# Mutating a minibinder against a Herpetosiphonaceae antibiotic biosynthesis monooxygenase

The target was an antibiotic biosynthesis monooxygenase from Herpetosiphonaceae.

Target sequence: MVVRLVRLKFAPEHVAEFLAFYAECEPTIRHQEGCLALSLLRETGDPTAFATWSTWESGRDLQRYRRSEFFRGFWPRVKSLLREPADAVSYDALTGDAIPDFHPQPTHGAQLTPLEVE

Starting binder sequence: SSDEFFERLFKYMKELLEDIKRQGNEELYREAAEDFRKYFESNGEDDEKTRKFWERFEKFLKKNS

Structure prediction before any mutation:
Amino acid sequence: MVVRLVRLKFAPEHVAEFLAFYAECEPTIRHQEGCLALSLLRETGDPTAFATWSTWESGRDLQRYRRSEFFRGFWPRVKSLLREPADAVSYDALTGDAIPDFHPQPTHGAQLTPLEVE
Amino acid sequence: SSDEFFERLFKYMKELLEDIKRQGNEELYREAAEDFRKYFESNGEDDEKTRKFWERFEKFLKKNS
């Protein structure tokens, strides 16, 4: 499981356009093959700074998304609204679920250890 | 669906504007609210769902001004 964090800092006058565009695009990203979760985050105390947190079954799924025709239209539009270059990093999940709102769910043969943190 | 789009957008706008207000930055609040208005005036469709969303947004702004 791979987590990708992308930090996005906008010129103040572009925030409204970004949020409207992201509201339009969010379902398409969320429904990509291998996408397990997608969250839009806002930096506490900075209304112009955001992040996307996405979780993928594999790095291959993430790379397929990033090479998609959708992404080739999506990313340049977001990039044009930024006040500085985006900062992006991917993580391999070593423990637990790397979803911000993790809730253990009963599945056939699956149980989770109670190591949840706030 | 277009209903889900408007719900996501309203949530994003509301959370942003409330946070700016909690910071006490009245100038940034007015600018952000005006940027949303300009965006919808330039890019919104002239249909009933868009008008209802706009009315909901304006009511929110009036309540929180």
């Amino acid at each position: 499981m791979v987590v990708r964090l992308v930090r996005l800092k906008f010129a103040p006058e572009h925030v409204a356009e970004f949020l409207a565009f992201y509201a339009e695009c969010e379902p398409t990203i969320r429904h990509q093959e291998g996408c397990l979760a997608l969250s839009l985050l806002r930096e506490t105390g900075d209304p112009t700074a955001f992040a996307t947190w996405s979780t993928w079954e594999s790095g291959r799924d993430l790379q397929r998304y990033r090479r998609s025709e959708f992404f080739r239209g999506f990313w340049p539009r977001v990039k044009s609204l930024l006040r500085e270059p985006a900062d992006a990093v991917s993580y391999d999940a070593l423990t637990g679920d790397a979803i911000p709102d993790f809730h253990p769910q009963p599945t056939h043969g699956a149980q989770l250890t109670p190591l949840e943190v706030e | 669906s277009s209903d889900e789009f408007f719900e996501r957008l309203f949530k994003y706008m509301k959370e942003l504007l409330e946070d700016i207000k909690r910071q006490g930055n009245e100038e940034l609040y007015r600018e952000a609210a005006e940027d949303f208005r300009k965006y919808f005036e330039s890019n919104g469709e002239d249909d009933e769902k868009t008008r209802k969303f706009w009315e909901r947004f304006e009511k929110f702004l009036k309540k929180n001004s």

All structures and binding effects were predicted by computer modelling, and none was measured.

## F5->W and Y39->M

The F5->W, Y39->M mutant had far lower predicted affinity than the starting sequence. Binder F5, on helix 1, had rested against target A23 and E24, and binder Y39, on helix 2, against target E17 and A20. The mutant could not be placed reliably, and neither mutation could be singled out.

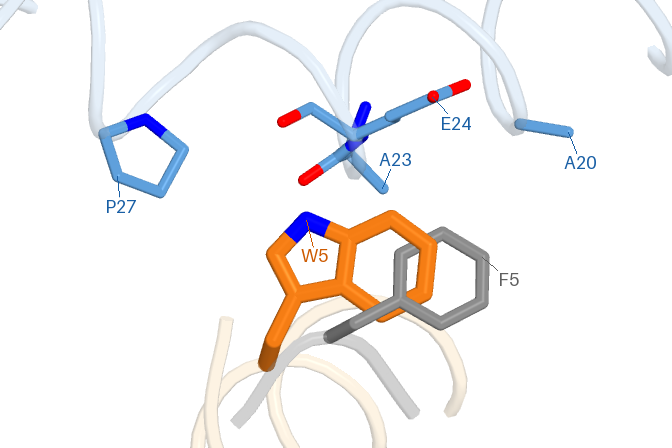
F5->W overlaid on the parent pose near target A20, A23, E24 and P27, with the old side chain gray, the new one orange and target residues blue. Each close-up shows one of several predicted models, with close polar atoms joined by dashes; the discussion ignores those that don't recur across predictions.

## E15->A and Q23->D

E15->A with Q23->D seemed to help predicted binding. Binder position 15 made no consistent contact before or after, and binder D23 only grazed target G45, against which Q23 had packed. These contacts did not explain the gain. Both helix 1 mutations were carried forward into the new parent sequence.

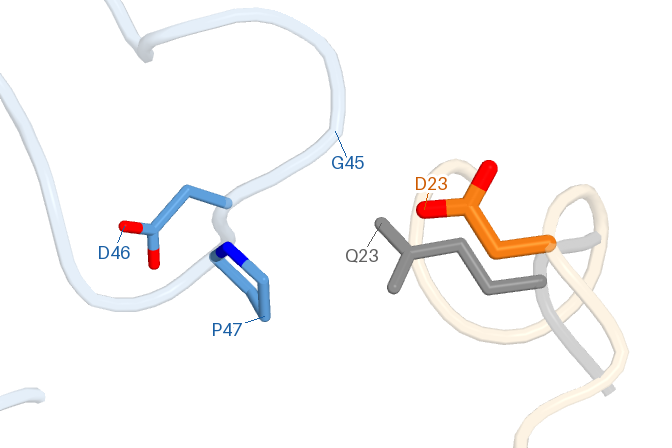
Q23->D beside target G45, D46 and P47.

## F5->L and D19->E

Owing to F5->L and D19->E, the modelled complex weakened greatly. Binder L5 still met target A23 and E24, and binder E19 kept the salt bridge to target R42. Losing the flat ring or lengthening the acid may have spoiled the fit, although the contacting partners were unchanged.

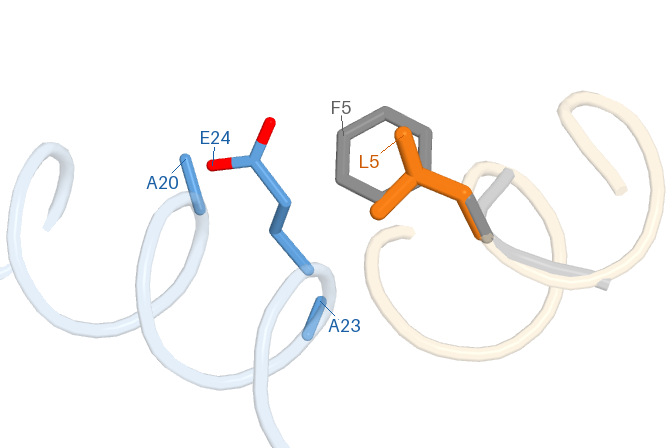
F5->L beside target A20, A23 and E24.

## F5->Y and Y39->F

The F5->Y, Y39->F mutant was similar in predicted affinity to the parent sequence, which was retained. Binder Y5 still covered target A23 and E24, and binder F39 still covered target A16, E17 and A20. At both sites the ring probably mattered more than the presence of a hydroxyl.

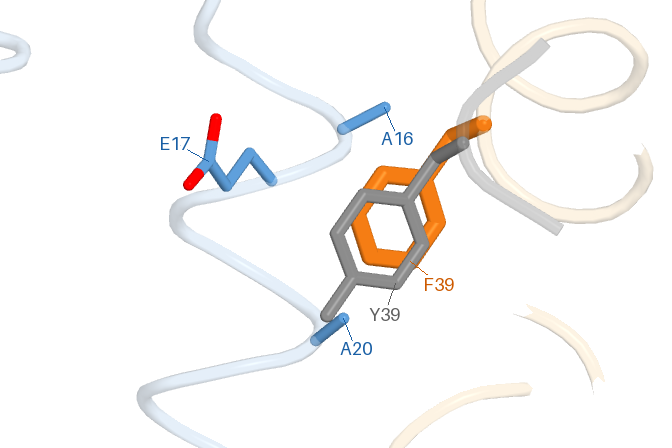
Y39->F beside target A16, E17 and A20.

## D35->L and F36->H

D35->L with F36->H appeared to hurt predicted binding badly. On binder helix 2, D35 had only skimmed target P12, E13 and A16, while F36 had leaned on target A16 and L19. No dependable pose emerged, but a polar histidine may have suited that nonpolar patch poorly.

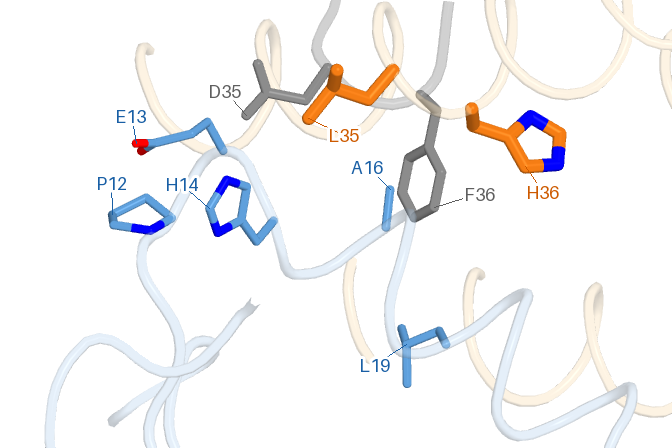
F36->H and D35->L near target P12, E13, H14, A16 and L19.

## R8->E and F36->P

With R8->E and F36->P, the predicted complex became much weaker and its arrangement uncertain. Binder R8 had hydrogen-bonded to the backbone of target A23 and lain against A23, E26 and P27. A glutamate there could have repelled target E26, while proline, lacking a backbone NH, could have disrupted binder helix 2.

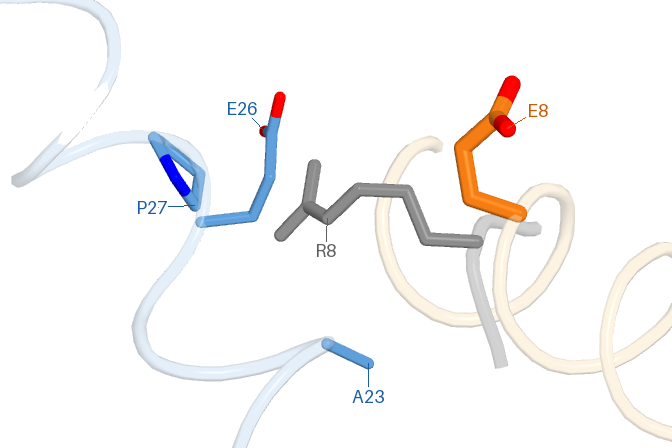
R8->E overlaid on the parent pose near target A23, E26 and P27.

## F5->H and D35->E

The F5->H, D35->E mutant had lower computed affinity than the parent sequence. Binder H5 kept its packing and added a hydrogen bond to the backbone of target A20, while binder E35 settled against target E13. The extra contacts perhaps failed to repay the cost of burying a polar ring or bringing two acids together.

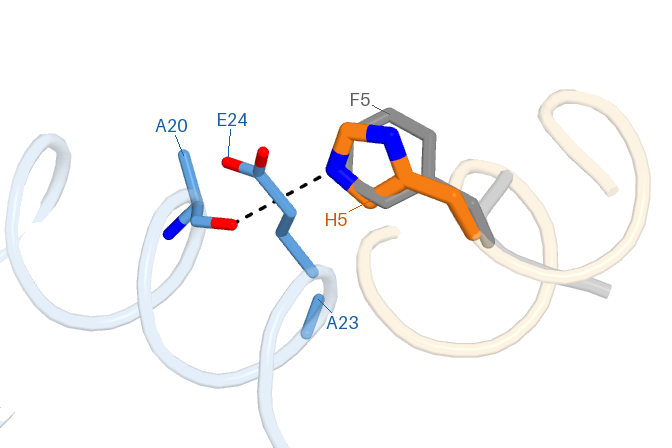
F5->H beside target A20, A23 and E24.

## Y12->E and Y39->F

Y12->E with Y39->F seemed very harmful to predicted binding and left no trustworthy pose. Binder Y12 had sat among target L19, Y22, A23 and L40, a largely hydrophobic site ill suited to a carboxylate. Since Y39->F had been tolerated alongside F5->Y, Y12->E was the likelier cause.

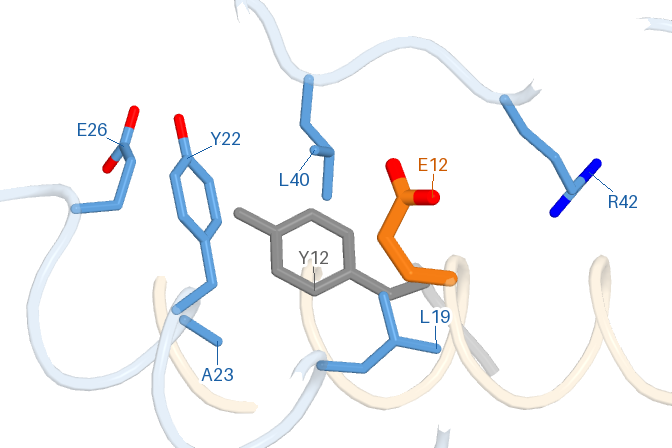
Y12->E among target L19, Y22, A23, E26, L40 and R42.

## R8->Y and D23->A

Owing to R8->Y and D23->A, the modelled complex weakened sharply, and the binder's position became unclear. Binder D23 had scarcely reached target G45, whereas binder R8 had donated a hydrogen bond to the backbone of target A23. A rigid tyrosine may have been unable to reproduce that interaction.

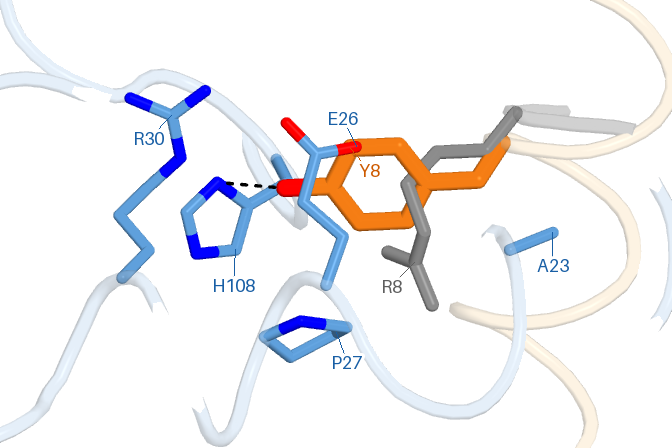
R8->Y near target A23, E26, P27, R30 and H108.

## D19->G and F36->M

The D19->G, F36->M mutant had far higher predicted affinity than the parent sequence. Both positions actually lost contact: binder G19 gave up the salt bridge to target R42, and binder M36 only brushed target A16 and L19. Elsewhere, binder D23 took over the bridge to R42 and hydrogen-bonded to the backbone of target G45, while binder L16 reached target F50. Binder R8 lost its contact with target E26, as did binder Y12 with target L40.

Less bulk may have let the helices settle differently, putting the earlier Q23->D mutation to use. Neither new mutation was tested alone, and both joined the parent sequence.

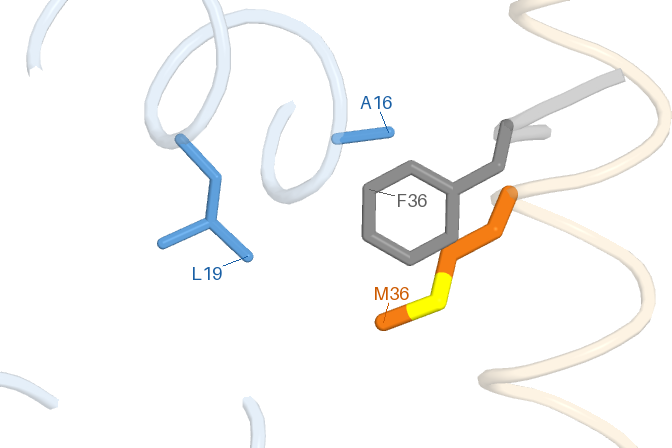
F36->M beside target A16 and L19.

## R8->Q and Y39->W

R8->Q with Y39->W seemed to hurt predicted binding severely relative to the new parent sequence. Binder Q8 hydrogen-bonded to target E26 but lost the A23 backbone bond and the P27 contact, while binder W39 kept the tyrosine's partners. Gains elsewhere, including a salt bridge from binder E4 to target R30, apparently did not compensate.

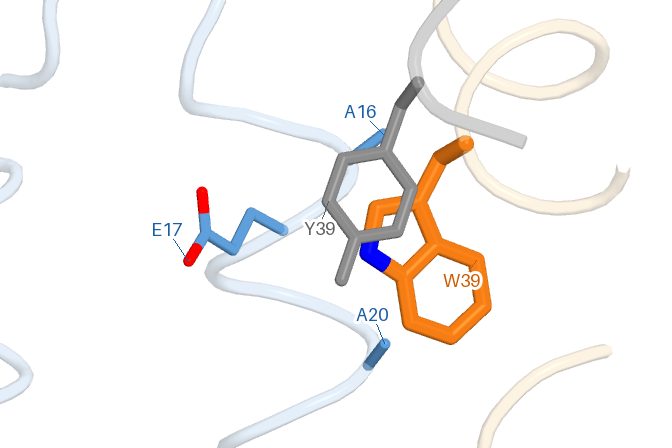
Y39->W beside target A16, E17 and A20.

## R8->K and M13->Q

With R8->K and M13->Q, the computed complex was much weakened. Binder K8 formed a salt bridge with target E26, but lost the backbone hydrogen bond and approached the positive charge of target R30. Binder M13 had packed against target A16, whereas Q13 merely grazed target L19. Positive charge alone may not have replaced arginine, although losing the nonpolar methionine could also have been responsible.

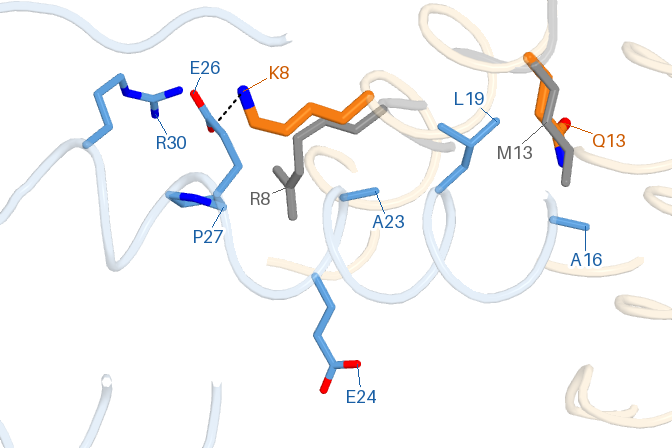
R8->K and M13->Q near target A16, L19, A23, E26, P27 and R30.

## Y12->F and Y39->H

The Y12->F, Y39->H mutant had far lower predicted affinity than the parent sequence and no well-defined binding mode. Binder Y12 had lain against target Y22 and A23, and binder Y39 across target A16, E17 and A20. Either the missing hydroxyl at position 12 or the smaller, more polar ring at position 39 could have been responsible.

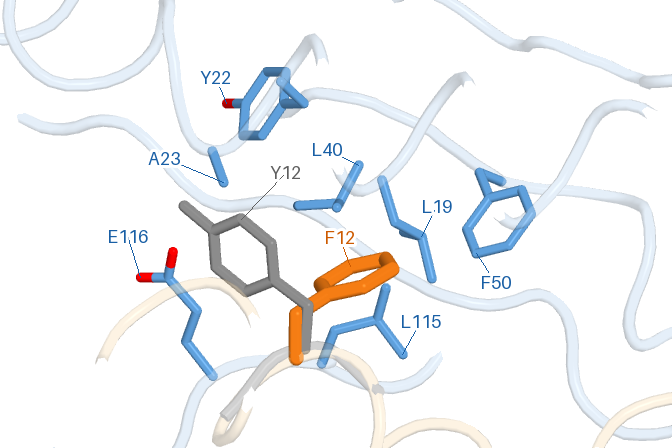
Y12->F overlaid on the parent pose near target L19, Y22, A23, L40, F50 and L115.

## A15->E and I20->L

A15->E with I20->L seemed to hurt predicted binding. Binder A15 had by now come to rest against target L115, and the restored glutamate traded that for a marginal contact with target R42. Binder L20 still met target P47. Loss of the small nonpolar contact was a plausible cause, as was leucine's different branching.

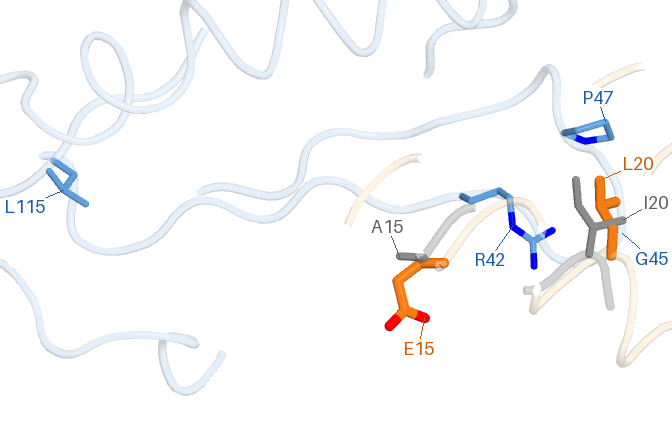
I20->L and A15->E near target R42, G45, P47 and L115.

## R8->N and L16->F

Owing to R8->N and L16->F, the modelled complex weakened greatly. Binder F16 kept leucine's contacts with target R42, P47 and F50 and added V15 and L19, while binder L9 shifted from target L19 to A23. Binder N8 hydrogen-bonded to target E26 instead of the A23 backbone and no longer reached P27. The lost backbone bond was again a suspect, although the larger ring might also have crowded the interface.

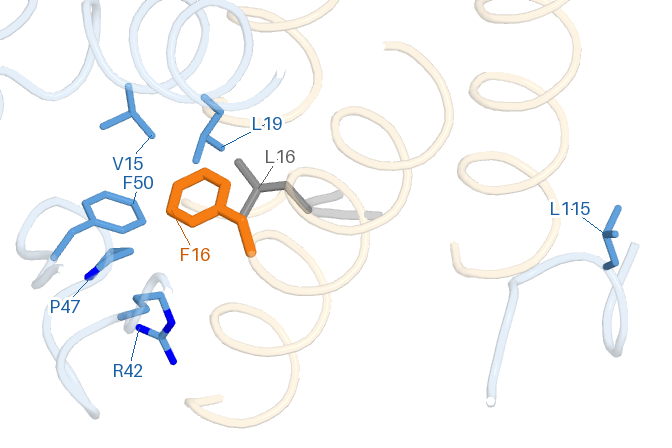
L16->F among target V15, L19, R42, P47, F50 and L115.

## G19->D and I20->S

The G19->D, I20->S mutant fell far below the parent sequence in computed affinity. Binder D19 regained its salt bridge to target R42, but binder S20 hardly reached target P47, where isoleucine had packed, and binder L16 lost target F50. The restored bridge was probably worth less than that nonpolar packing.

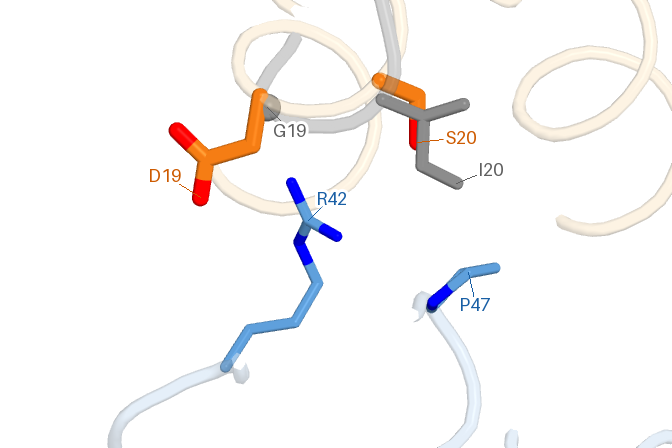
G19->D and I20->S beside target R42 and P47.

## K11->M and G19->R

K11->M with G19->R appeared very damaging to predicted binding and gave no reliable arrangement. On binder helix 1, K11 had only skimmed target L115 and V117, and G19 had lain at the edge of target R42. An arginine there may have added both unwanted bulk and charge repulsion, though K11->M could not be excluded.

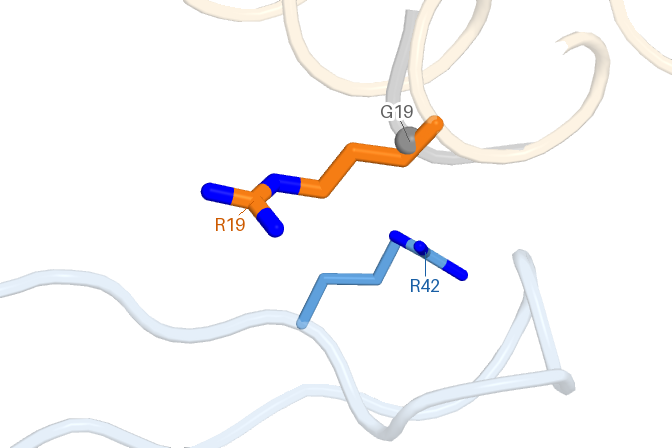
G19->R beside target R42.

## D35->F and M36->I

With D35->F and M36->I, the predicted complex weakened. Binder F35 packed against target P12, which aspartate had merely brushed, while binder I36 grazed target A16 and lost methionine's light contact with L19. Binder L28 gained target G45, but binder L16 lost target P47. The bulkier ring or the branched isoleucine may have nudged the helices out of their preferred fit.

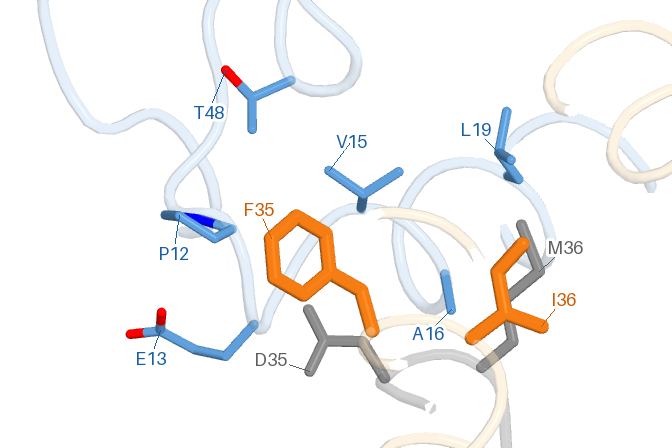
D35->F and M36->I near target P12, E13, V15, A16, L19 and T48.

## The design carrying E15->A, D19->G, Q23->D and F36->M

The best design overall carried these four mutations. It had a confidently modelled interface and was predicted to bind far better than the starting sequence.

Final binder sequence: SSDEFFERLFKYMKALLEGIKRDGNEELYREAAEDMRKYFESNGEDDEKTRKFWERFEKFLKKNS

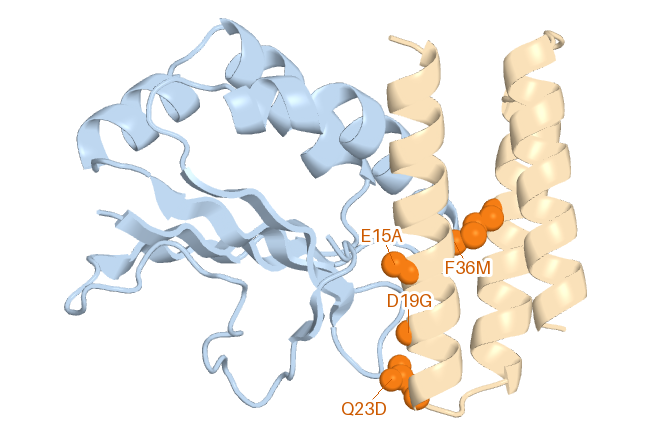
The whole final complex, with the target pale blue, the binder pale orange and the side chains that differ from the start as orange spheres.

Because mutations came in pairs, preferences at single positions remained inferences. The predictions favored an interface carried mainly by binder helix 1, with phenylalanine or tyrosine at position 5 over target A23 and E24, arginine at 8 bonding to the target A23 backbone, and tyrosine at 12 against target Y22. They also favored nonpolar packing from binder L9, M13, A15, L16 and I20, and glycine at 19 together with aspartate at 23 to engage target R42 and G45. On helix 2, the preferred design had L28 against target P47, a flexible methionine at 36, and tyrosine at 39 over target A16, E17 and A20, where phenylalanine also seemed acceptable.

The predictions disfavored every mutant that replaced binder R8 or Y12, as well as those with polar residues at 13 or 20, long charged residues at 15 or 19, or histidine or proline at 36. Added contacts and salt bridges did not by themselves bring higher predicted affinity.